# Reshaping a nanobody against an Arcicella response regulator

The surface this binder covers is built from strands, neighbouring loops and a small piece of helix, and it mixes hydrophobic side chains with polar and charged ones. It belongs to a DNA-binding response regulator of the LytR/AlgR family from Arcicella. The binder is a nanobody (VHH) of 121 residues, with three binding loops called CDR1, CDR2 and CDR3.

Target sequence: MIPQHIFQIQFKLGKRATFFANEIIFFEGEINYTRIHFAMGKTRLISKTLSNVEERVNTDCFLRINRKYLVNQKFISKVGRKSIVLLDGRILPISRRKRFVVS

Starting nanobody: QVQLVESGGGVVQPGRSLRLSCAASGFSVSIWRLGWYRQAPGKQRELVARIEPVGDETNYADSVKGRFTISRDNSKNTMYLQMNSLKPEDTAVYYCAASNLFSRPGDYRHWGQGTQVTVSS

Structure prediction before any mutation:
């Protein structure tokens, strides 16, 4: 049986890494870097901007909710008018522009 | 990969009921904009019903209000259209449609293959 919703992110600087969509809750932009937040609770910093990561992932699977967060839709438990709630209870804001199209 | 597969169409007599199903993969139906559209021969595709992720707000075409109900079952990742009191003018190919929560209402990017509903005496 082949797992569903697999994607790969490869790091350019000599290390290749493969990640499954179900392993990642969200990506967090940190200037010229992106922090990967894994379902198991650990994080990993990669030398890619959030915009670069967004270009490499499936945008129906990972949703850009503001300038800082690119969130795996599988880990969203609830969508409100100004925020989303993750399965683990964290609440992340939706940017003003994105809130217009949600409601 | 987003996929939508409709089922439940068929040939029925006026006044009967059908339930259409739209099995979704590649996204969660609980947080996406979902809708049913239909297209009769020689006519433009038209909205039948839609359901929004925020508040589960629904909207129906005037021609089906009170007869059709859109719903979703998150545990099965499936959207439904319950069609009661069917009329010959409901004859059409029915399509399920979906887009992520940041698409404009009514601006669906993903469509199923369609399922035929024929209401005739």

All structures and binding effects described here come from computer prediction, and none has been measured in a laboratory. Residues are numbered sequentially along each chain, without an antibody numbering scheme. Each mutant is made from, and compared with, the best design so far, called the working design.

## E57Y and L101F

Binder E57, in CDR2, has no steady contact with the target, while L101, in CDR3, rests against target L63, V79 and V102. Is binding worse or better with E57Y and L101F together?

Prediction: Better. Both replacements enter the working design.

The nanobody shifts its pose. Y57 lies against target F100 and V102, and F101 meets target L63, I76, V79 and I84. Binder E52 and V54 also reach target F100, while binder R33 loses a hydrogen bond to the backbone of target V101 and binder F102 leaves target V102. The new rings plausibly cover more hydrophobic surface, though this mutant cannot separate their contributions.

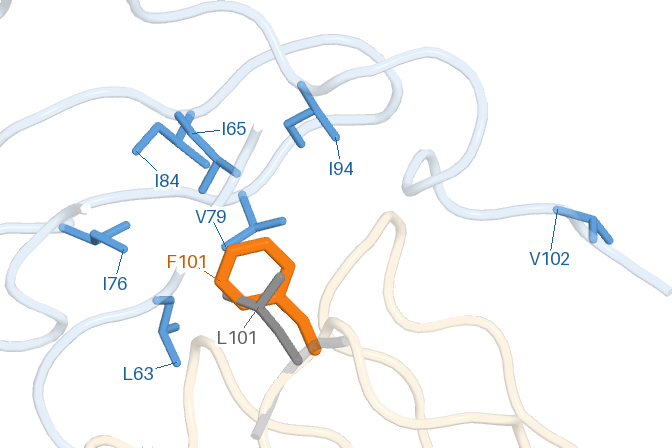
L101F among target L63, I65, I76, V79, I84, I94 and V102, with the old side chain in gray, the new one in orange and target residues in blue. Here and below, any dashes link polar atoms that lie close in one sampled model; only those that persist from model to model count as bonds in the text.

## I31S

Binder I31, in CDR1, nestles against target Q73, I76 and V79. How would you describe the impact of I31S on binding?

Prediction: Strongly negative, most likely. I31 stays.

The mutant cannot be placed on the target with confidence. Serine is small and polar, so it probably fails to cover the hydrophobic surface that isoleucine buries.

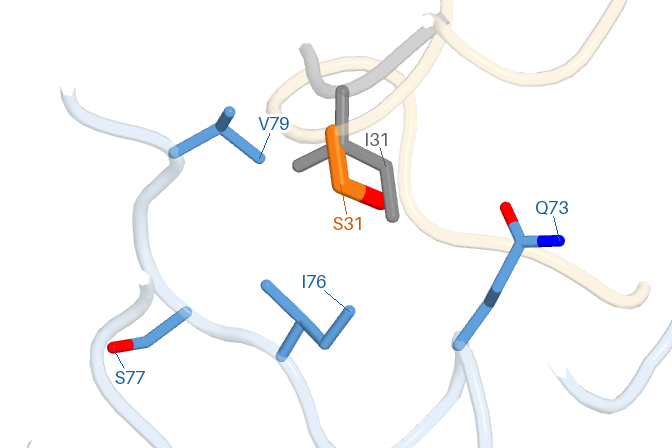
I31S beside target Q73, I76, S77 and V79.

## G55E

Binder G55, in CDR2, has no side chain and makes no lasting target contact. How does binding shift, if at all, with G55E?

Prediction: It shifts upward, and E55 joins the working design.

The glutamate lies along target R81 and forms a salt bridge with it. Giving this positively charged loop residue a negative partner is the likely source of the gain.

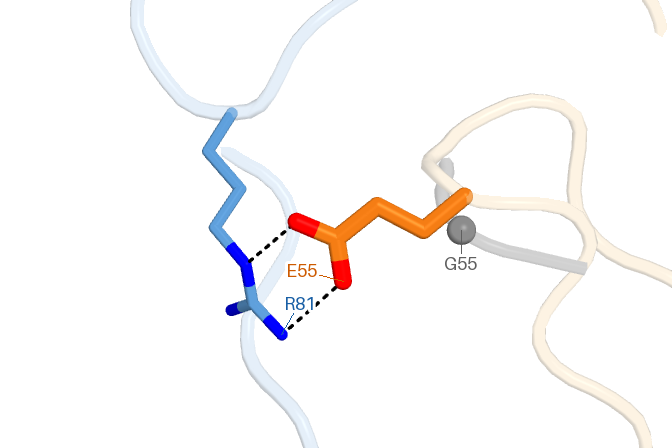
G55E beside target R81.

## S99A

Binder S99 belongs to CDR3 but does not steadily touch the target. Should the S99A mutant bind worse than the working design?

Prediction: No, about the same. S99 is retained.

Alanine makes no steady contact either, which suggests that the serine hydroxyl matters little to this interface.

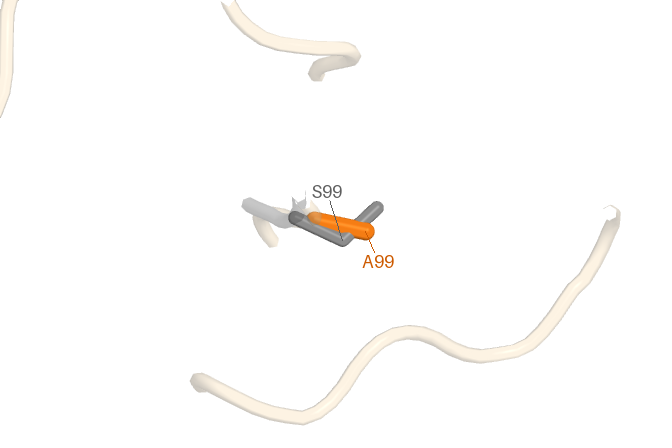
S99A, with no target residue near enough to be drawn.

## Y57E

Binder Y57 covers target F100 and V102, and Y57E restores the starting residue. Does this replacement weaken or strengthen the association?

Prediction: It weakens it greatly. The working design keeps Y57.

Glutamate finds no steady partner. Binder E52 and V54 also come away from target F100, and binder E55 no longer lies snugly along target R81. The tyrosine therefore seems both to bury hydrophobic surface and to help seat the rest of CDR2.

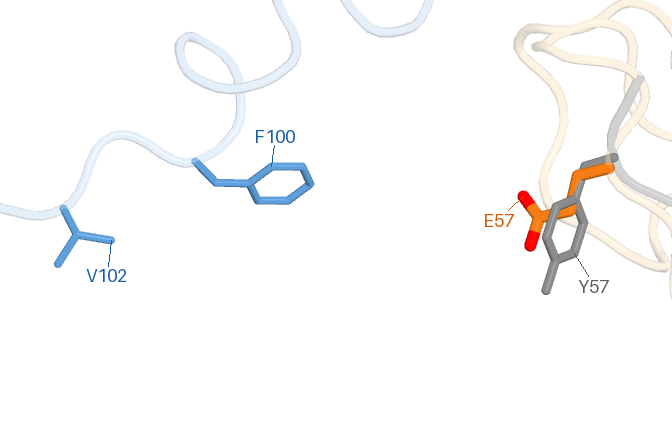
Y57E beside target F100 and V102.

## N100L and F102L

In CDR3, binder N100 touches target L63, and binder F102 sits among target L63, I65, I94 and K98. If N100L and F102L are introduced together, does binding go down?

Prediction: No, it holds roughly steady. The pair is not carried forward.

L100 still touches target L63, L102 reaches only target I65 and K98, and binder R109 gains a hydrogen bond to target T59. A level result for a pair can mean that both replacements are harmless or that their effects cancel.

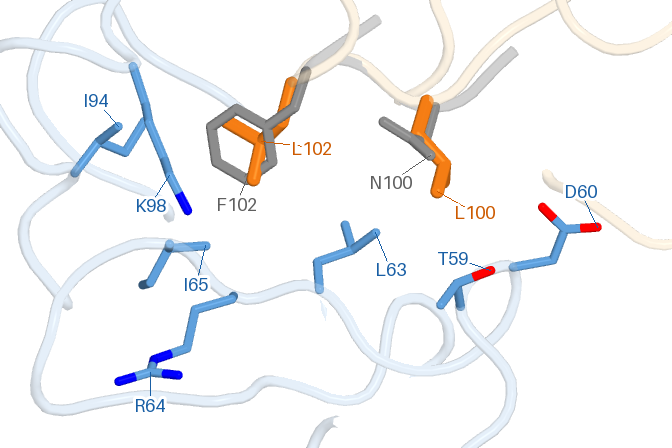
N100L and F102L with target T59, D60, L63, R64, I65, I94 and K98.

## R109K

Binder R109, in CDR3, forms a salt bridge with D60 in a target loop. Is binding worse or better with R109K?

Prediction: Neither; it is essentially unchanged. R109 remains.

Lysine makes the same salt bridge, so the positive charge appears sufficient without arginine's particular shape.

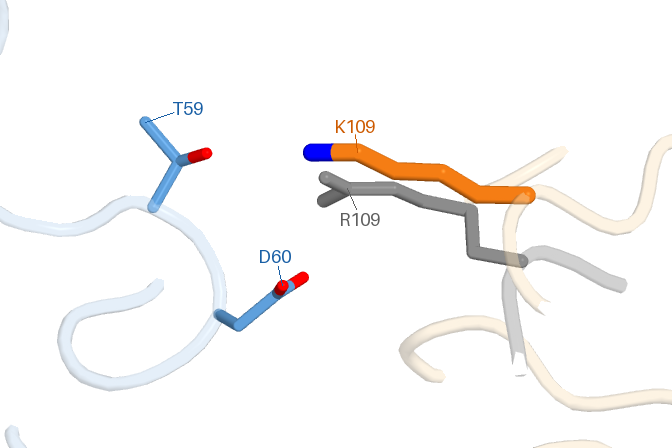
R109K beside target T59 and D60.

## V54I

Binder V54, in CDR2, fits against target V79, G80, R81 and F100. What impact would you expect V54I to have on binding?

Prediction: A large negative one, most likely. V54 stays.

Isoleucine touches the same residues, but binder Y57 loses target F100 and binder E55 loses its close fit along target R81. The extra carbon may crowd a tight site and displace its neighbours. Even a conservative replacement can be costly where space is limited.

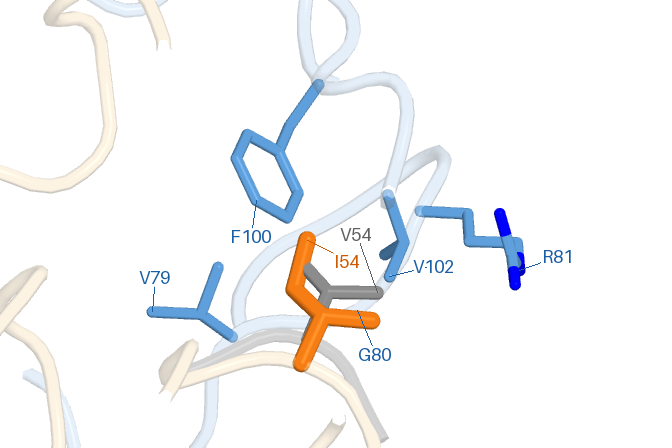
V54I among target V79, G80, R81, F100 and V102.

## Y57A

The ring of binder Y57 rests on target F100 and V102. Which way, if either, does binding move with Y57A?

Prediction: It moves downward, so Y57 is kept.

Alanine still touches target V102 but no longer reaches F100. Binder V54 and E55 lose close contact with target R81, while binder V2 gains a contact with target D60. The predicted loss is milder than with glutamate, perhaps because alanine preserves some nonpolar contact and brings no charge to a hydrophobic patch.

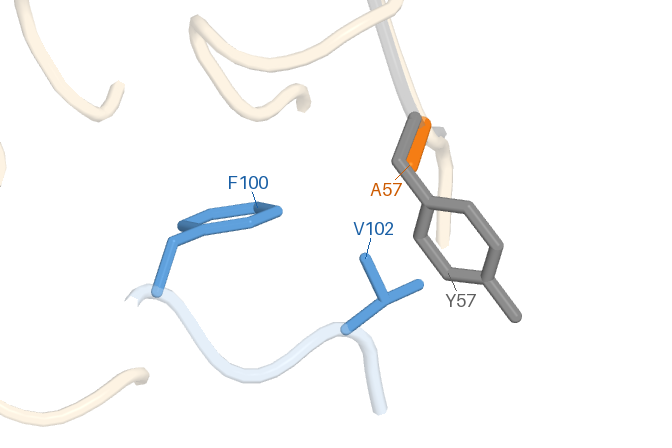
Y57A beside target F100 and V102.

## E52R

Binder E52, in CDR2, leans on target F100. Should the E52R mutant bind worse than the working design?

Prediction: Yes, worse. E52 is retained.

Arginine hydrogen bonds to the backbone of target S103 but brings its positive charge close to target R81. Binder V54 and Y57 lose target F100, and E55 fits less closely against target R81. Elsewhere, binder R33 gains hydrogen bonds to the backbone of target V101 and V102, and binder F101 reaches target V102. Charge repulsion and an unsettled CDR2 probably outweigh these additions.

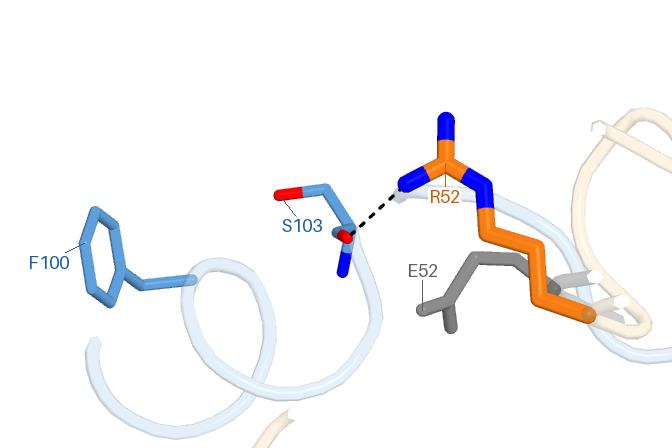
E52R beside target F100 and S103.

## S28A and P53L

Binder S28, in CDR1, only grazes target Q73, and P53, in CDR2, is just within reach of target V79. Do S28A and P53L together weaken or strengthen the association?

Prediction: They weaken it severely. Neither is kept.

No reliable bound arrangement emerges, and such faint original contacts do not explain why. Proline restricts the backbone and may hold CDR2 in shape, but an effect of S28A cannot be excluded.

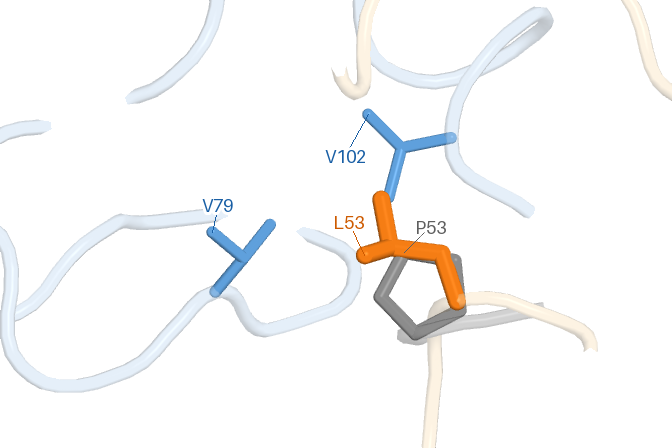
P53L beside target V79 and V102.

## F102W and R109N

Binder F102 contacts target L63, I65, I94 and K98, while binder R109 pairs with target D60. With F102W and R109N, does binding go down?

Prediction: Yes, it drops. The working design is unchanged.

Tryptophan leaves target L63, lies against R64, I65, I94 and K98, and hydrogen bonds to the R64 backbone. N109 has no steady contact. Binder R33 gains target F100, while binder E55 loosens against target R81. The lost salt bridge to D60, the bulkier ring or both could be responsible.

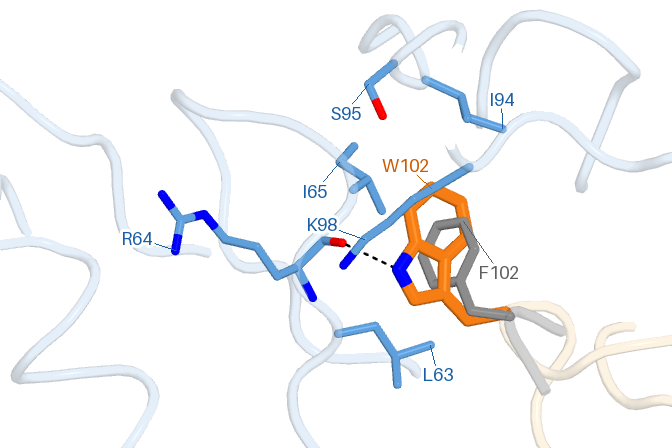
F102W among target L63, R64, I65, I94, S95 and K98.

## S30L and R33Y

In CDR1, binder S30 brushes target S77, and binder R33 makes marginal contact with target F100. Is binding worse or better with S30L and R33Y?

Prediction: Far worse. S30 and R33 both stay.

The mutant has no dependable placement on the target. Either bulky replacement might disturb CDR1, but the slight original contacts offer no clear explanation, and neither change is tested alone.

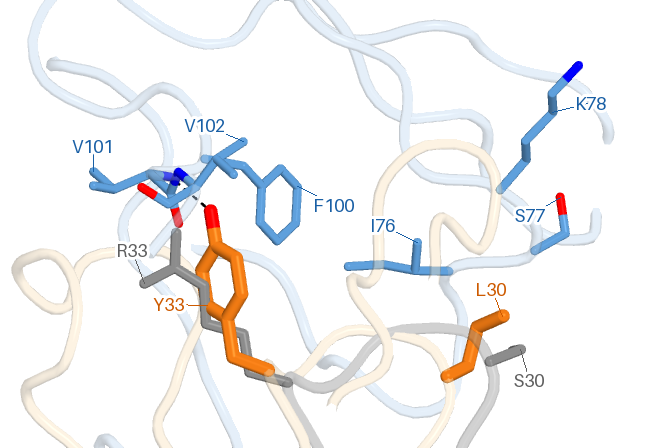
S30L and R33Y with target I76, S77, K78, F100, V101 and V102.

## E55Y

Binder E55 runs alongside target R81 and forms a salt bridge with it. How would you describe the impact of E55Y on binding?

Prediction: Very negative, most likely. E55 is kept.

Tyrosine still touches R81 but cannot form the salt bridge, and binder Y57 loses target F100. Contact with the arginine is apparently no substitute for matching its charge.

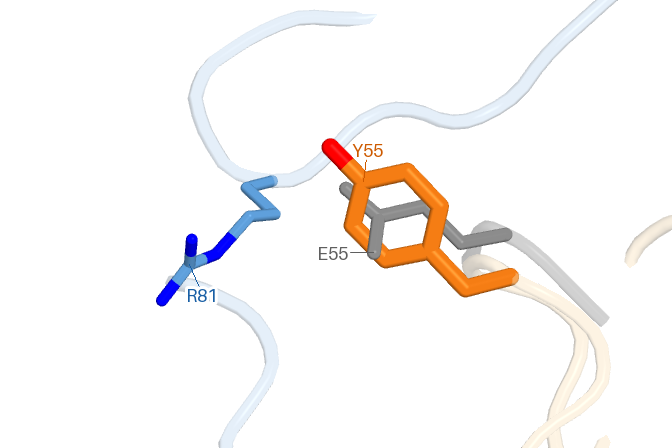
E55Y beside target R81.

## V54T

Binder V54 is surrounded by target V79, G80, R81 and F100. V54T keeps the branched shape but exchanges a methyl group for a hydroxyl. How does binding shift, if at all?

Prediction: It shifts sharply downward. V54 remains.

Threonine holds on to target G80 and F100 but loses V79 and R81. Burying a hydroxyl here is probably unfavourable. Together with V54I, this suggests a site sensitive to both size and polarity.

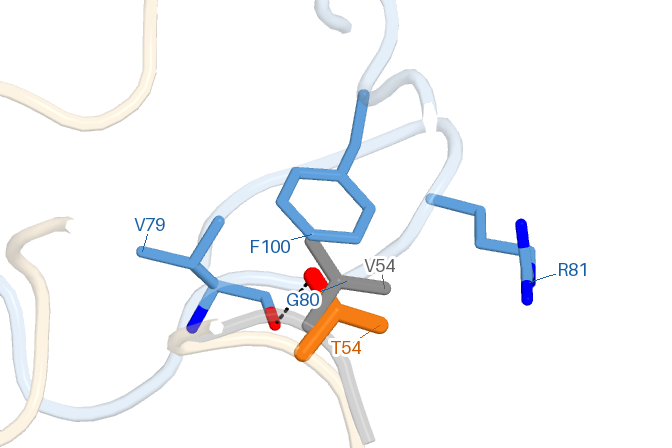
V54T among target V79, G80, R81 and F100.

## S30N

Binder S30 has only a glancing contact with target S77. Should the S30N mutant bind worse than the working design?

Prediction: No, about as well. S30N is not adopted.

Asparagine adds a hydrogen bond to the backbone of target S77. Such a bond may merely replace one made with water, leaving little net gain.

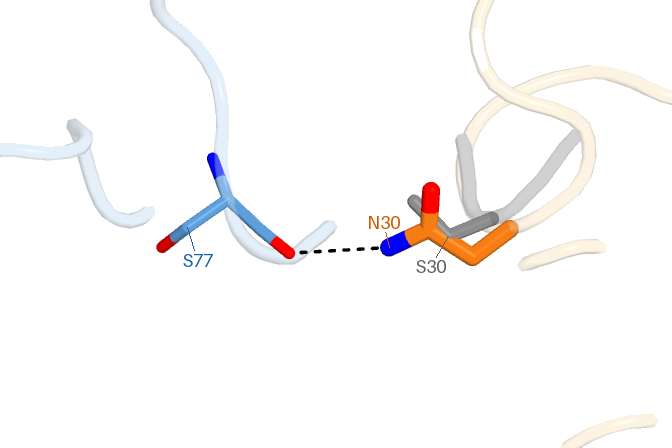
S30N beside target S77.

## E55D

Binder E55 meets target R81 through both close side-chain contact and a salt bridge. Does shortening it with E55D weaken or strengthen the association?

Prediction: It does neither to any clear degree. E55 stays.

Aspartate gives up the close fit but preserves the salt bridge. Set beside glycine and tyrosine, it points to negative charge as the useful feature here.

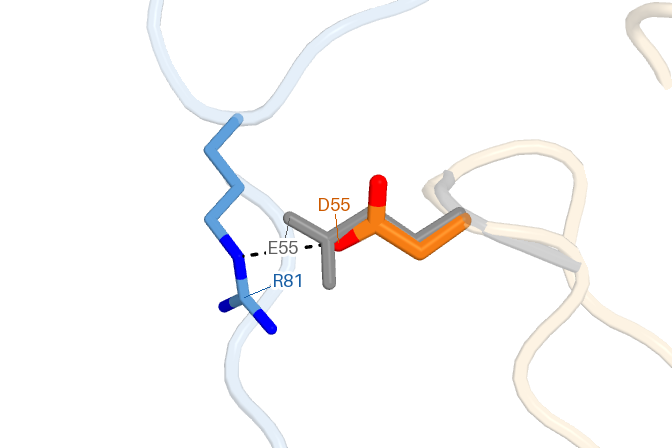
E55D beside target R81.

## P53I and R109K

Binder P53 scarcely reaches target V79, and binder R109 pairs with target D60. If P53I and R109K are introduced, does binding go down?

Prediction: Yes, it drops steeply. Neither is carried forward.

The complex no longer has a trustworthy modelled arrangement. Because R109K alone changes little, P53I is the likely cause. Both mutants lacking this proline fare very poorly, consistent with a role in shaping CDR2.

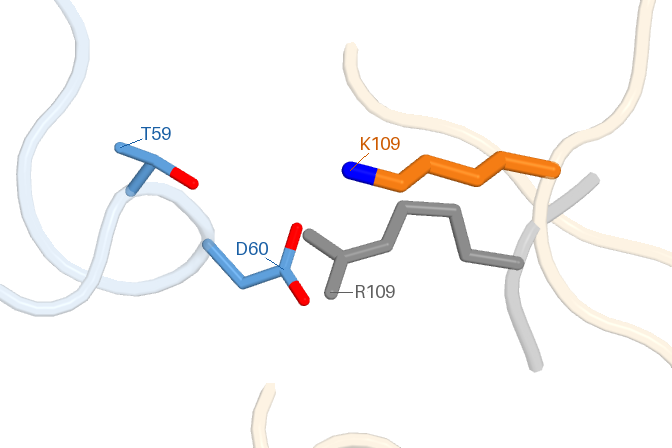
R109K beside target T59 and D60.

## F102L

Binder F102 sets its ring among target L63, I65, I94 and K98. Is binding worse or better with F102L alone?

Prediction: Better. L102 enters the working design.

Leucine keeps target L63, I65 and K98, gives up I94 and adds R64. Neighbouring binder F101 now reaches target I65, so the smaller side chain may let CDR3 settle more closely. Since the same replacement brings no predicted gain alongside N100L, that partner probably cancels its benefit, perhaps because leucine cannot make the hydrogen bond that binder N100 now forms with target D60.

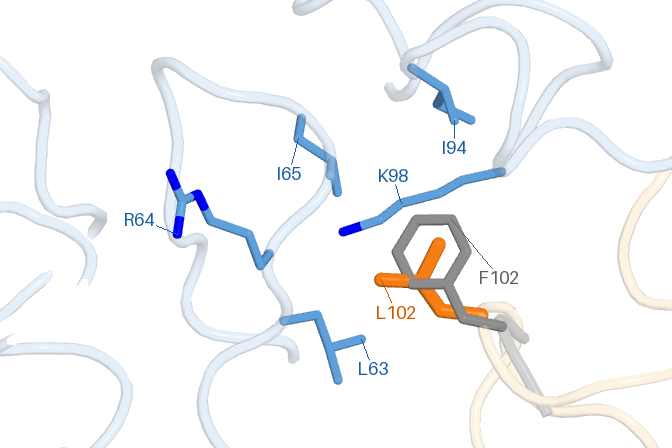
F102L among target L63, R64, I65, I94 and K98.

## What this target wants from a binder

The best design overall carries G55E, E57Y, L101F and F102L. It is predicted to bind far better than the starting nanobody, and its interface is modelled with confidence.

Final nanobody: QVQLVESGGGVVQPGRSLRLSCAASGFSVSIWRLGWYRQAPGKQRELVARIEPVEDYTNYADSVKGRFTISRDNSKNTMYLQMNSLKPEDTAVYYCAASNFLSRPGDYRHWGQGTQVTVSS

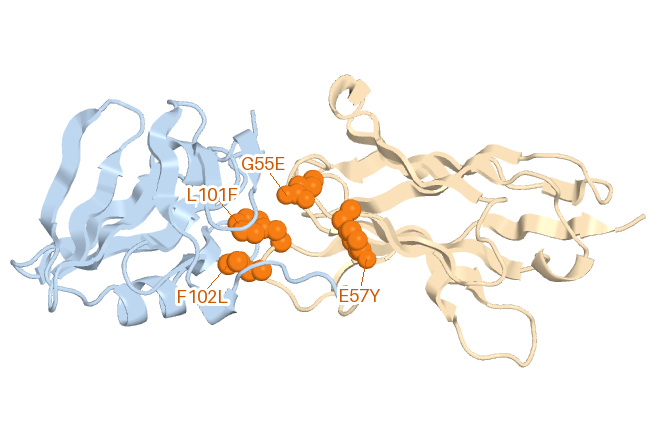
The whole final complex, with the target in pale blue, the binder in pale orange and the side chains changed by G55E, E57Y, L101F and F102L as orange spheres.

The predictions favour hydrophobic cover for the target's strands and adjoining loops. Binder I31 covers target I76 and V79, F101 spans target L63, I65, I76, V79 and I84, and leucine suits position 102 better than phenylalanine. F101 is well placed, although its own contribution is never isolated. Around target F100, the preference is for valine at binder position 54, tyrosine at 57 and glutamate over arginine at 52.

They also favour complementary charges beside these hydrophobic contacts. Target R81 is best served by an acid at binder position 55, either glutamate or aspartate. Target D60 pairs with arginine or lysine at binder position 109, takes hydrogen bonds from binder N100 and H110, and touches binder W32.

The predictions argue against serine at binder position 31, a positive charge at 52, replacing the proline at 53, extra bulk or polarity at 54, losing the charge at 55 and removing the ring at 57. An added hydrogen bond does not by itself improve predicted binding here, so judge each replacement also by whether its neighbours keep their fit.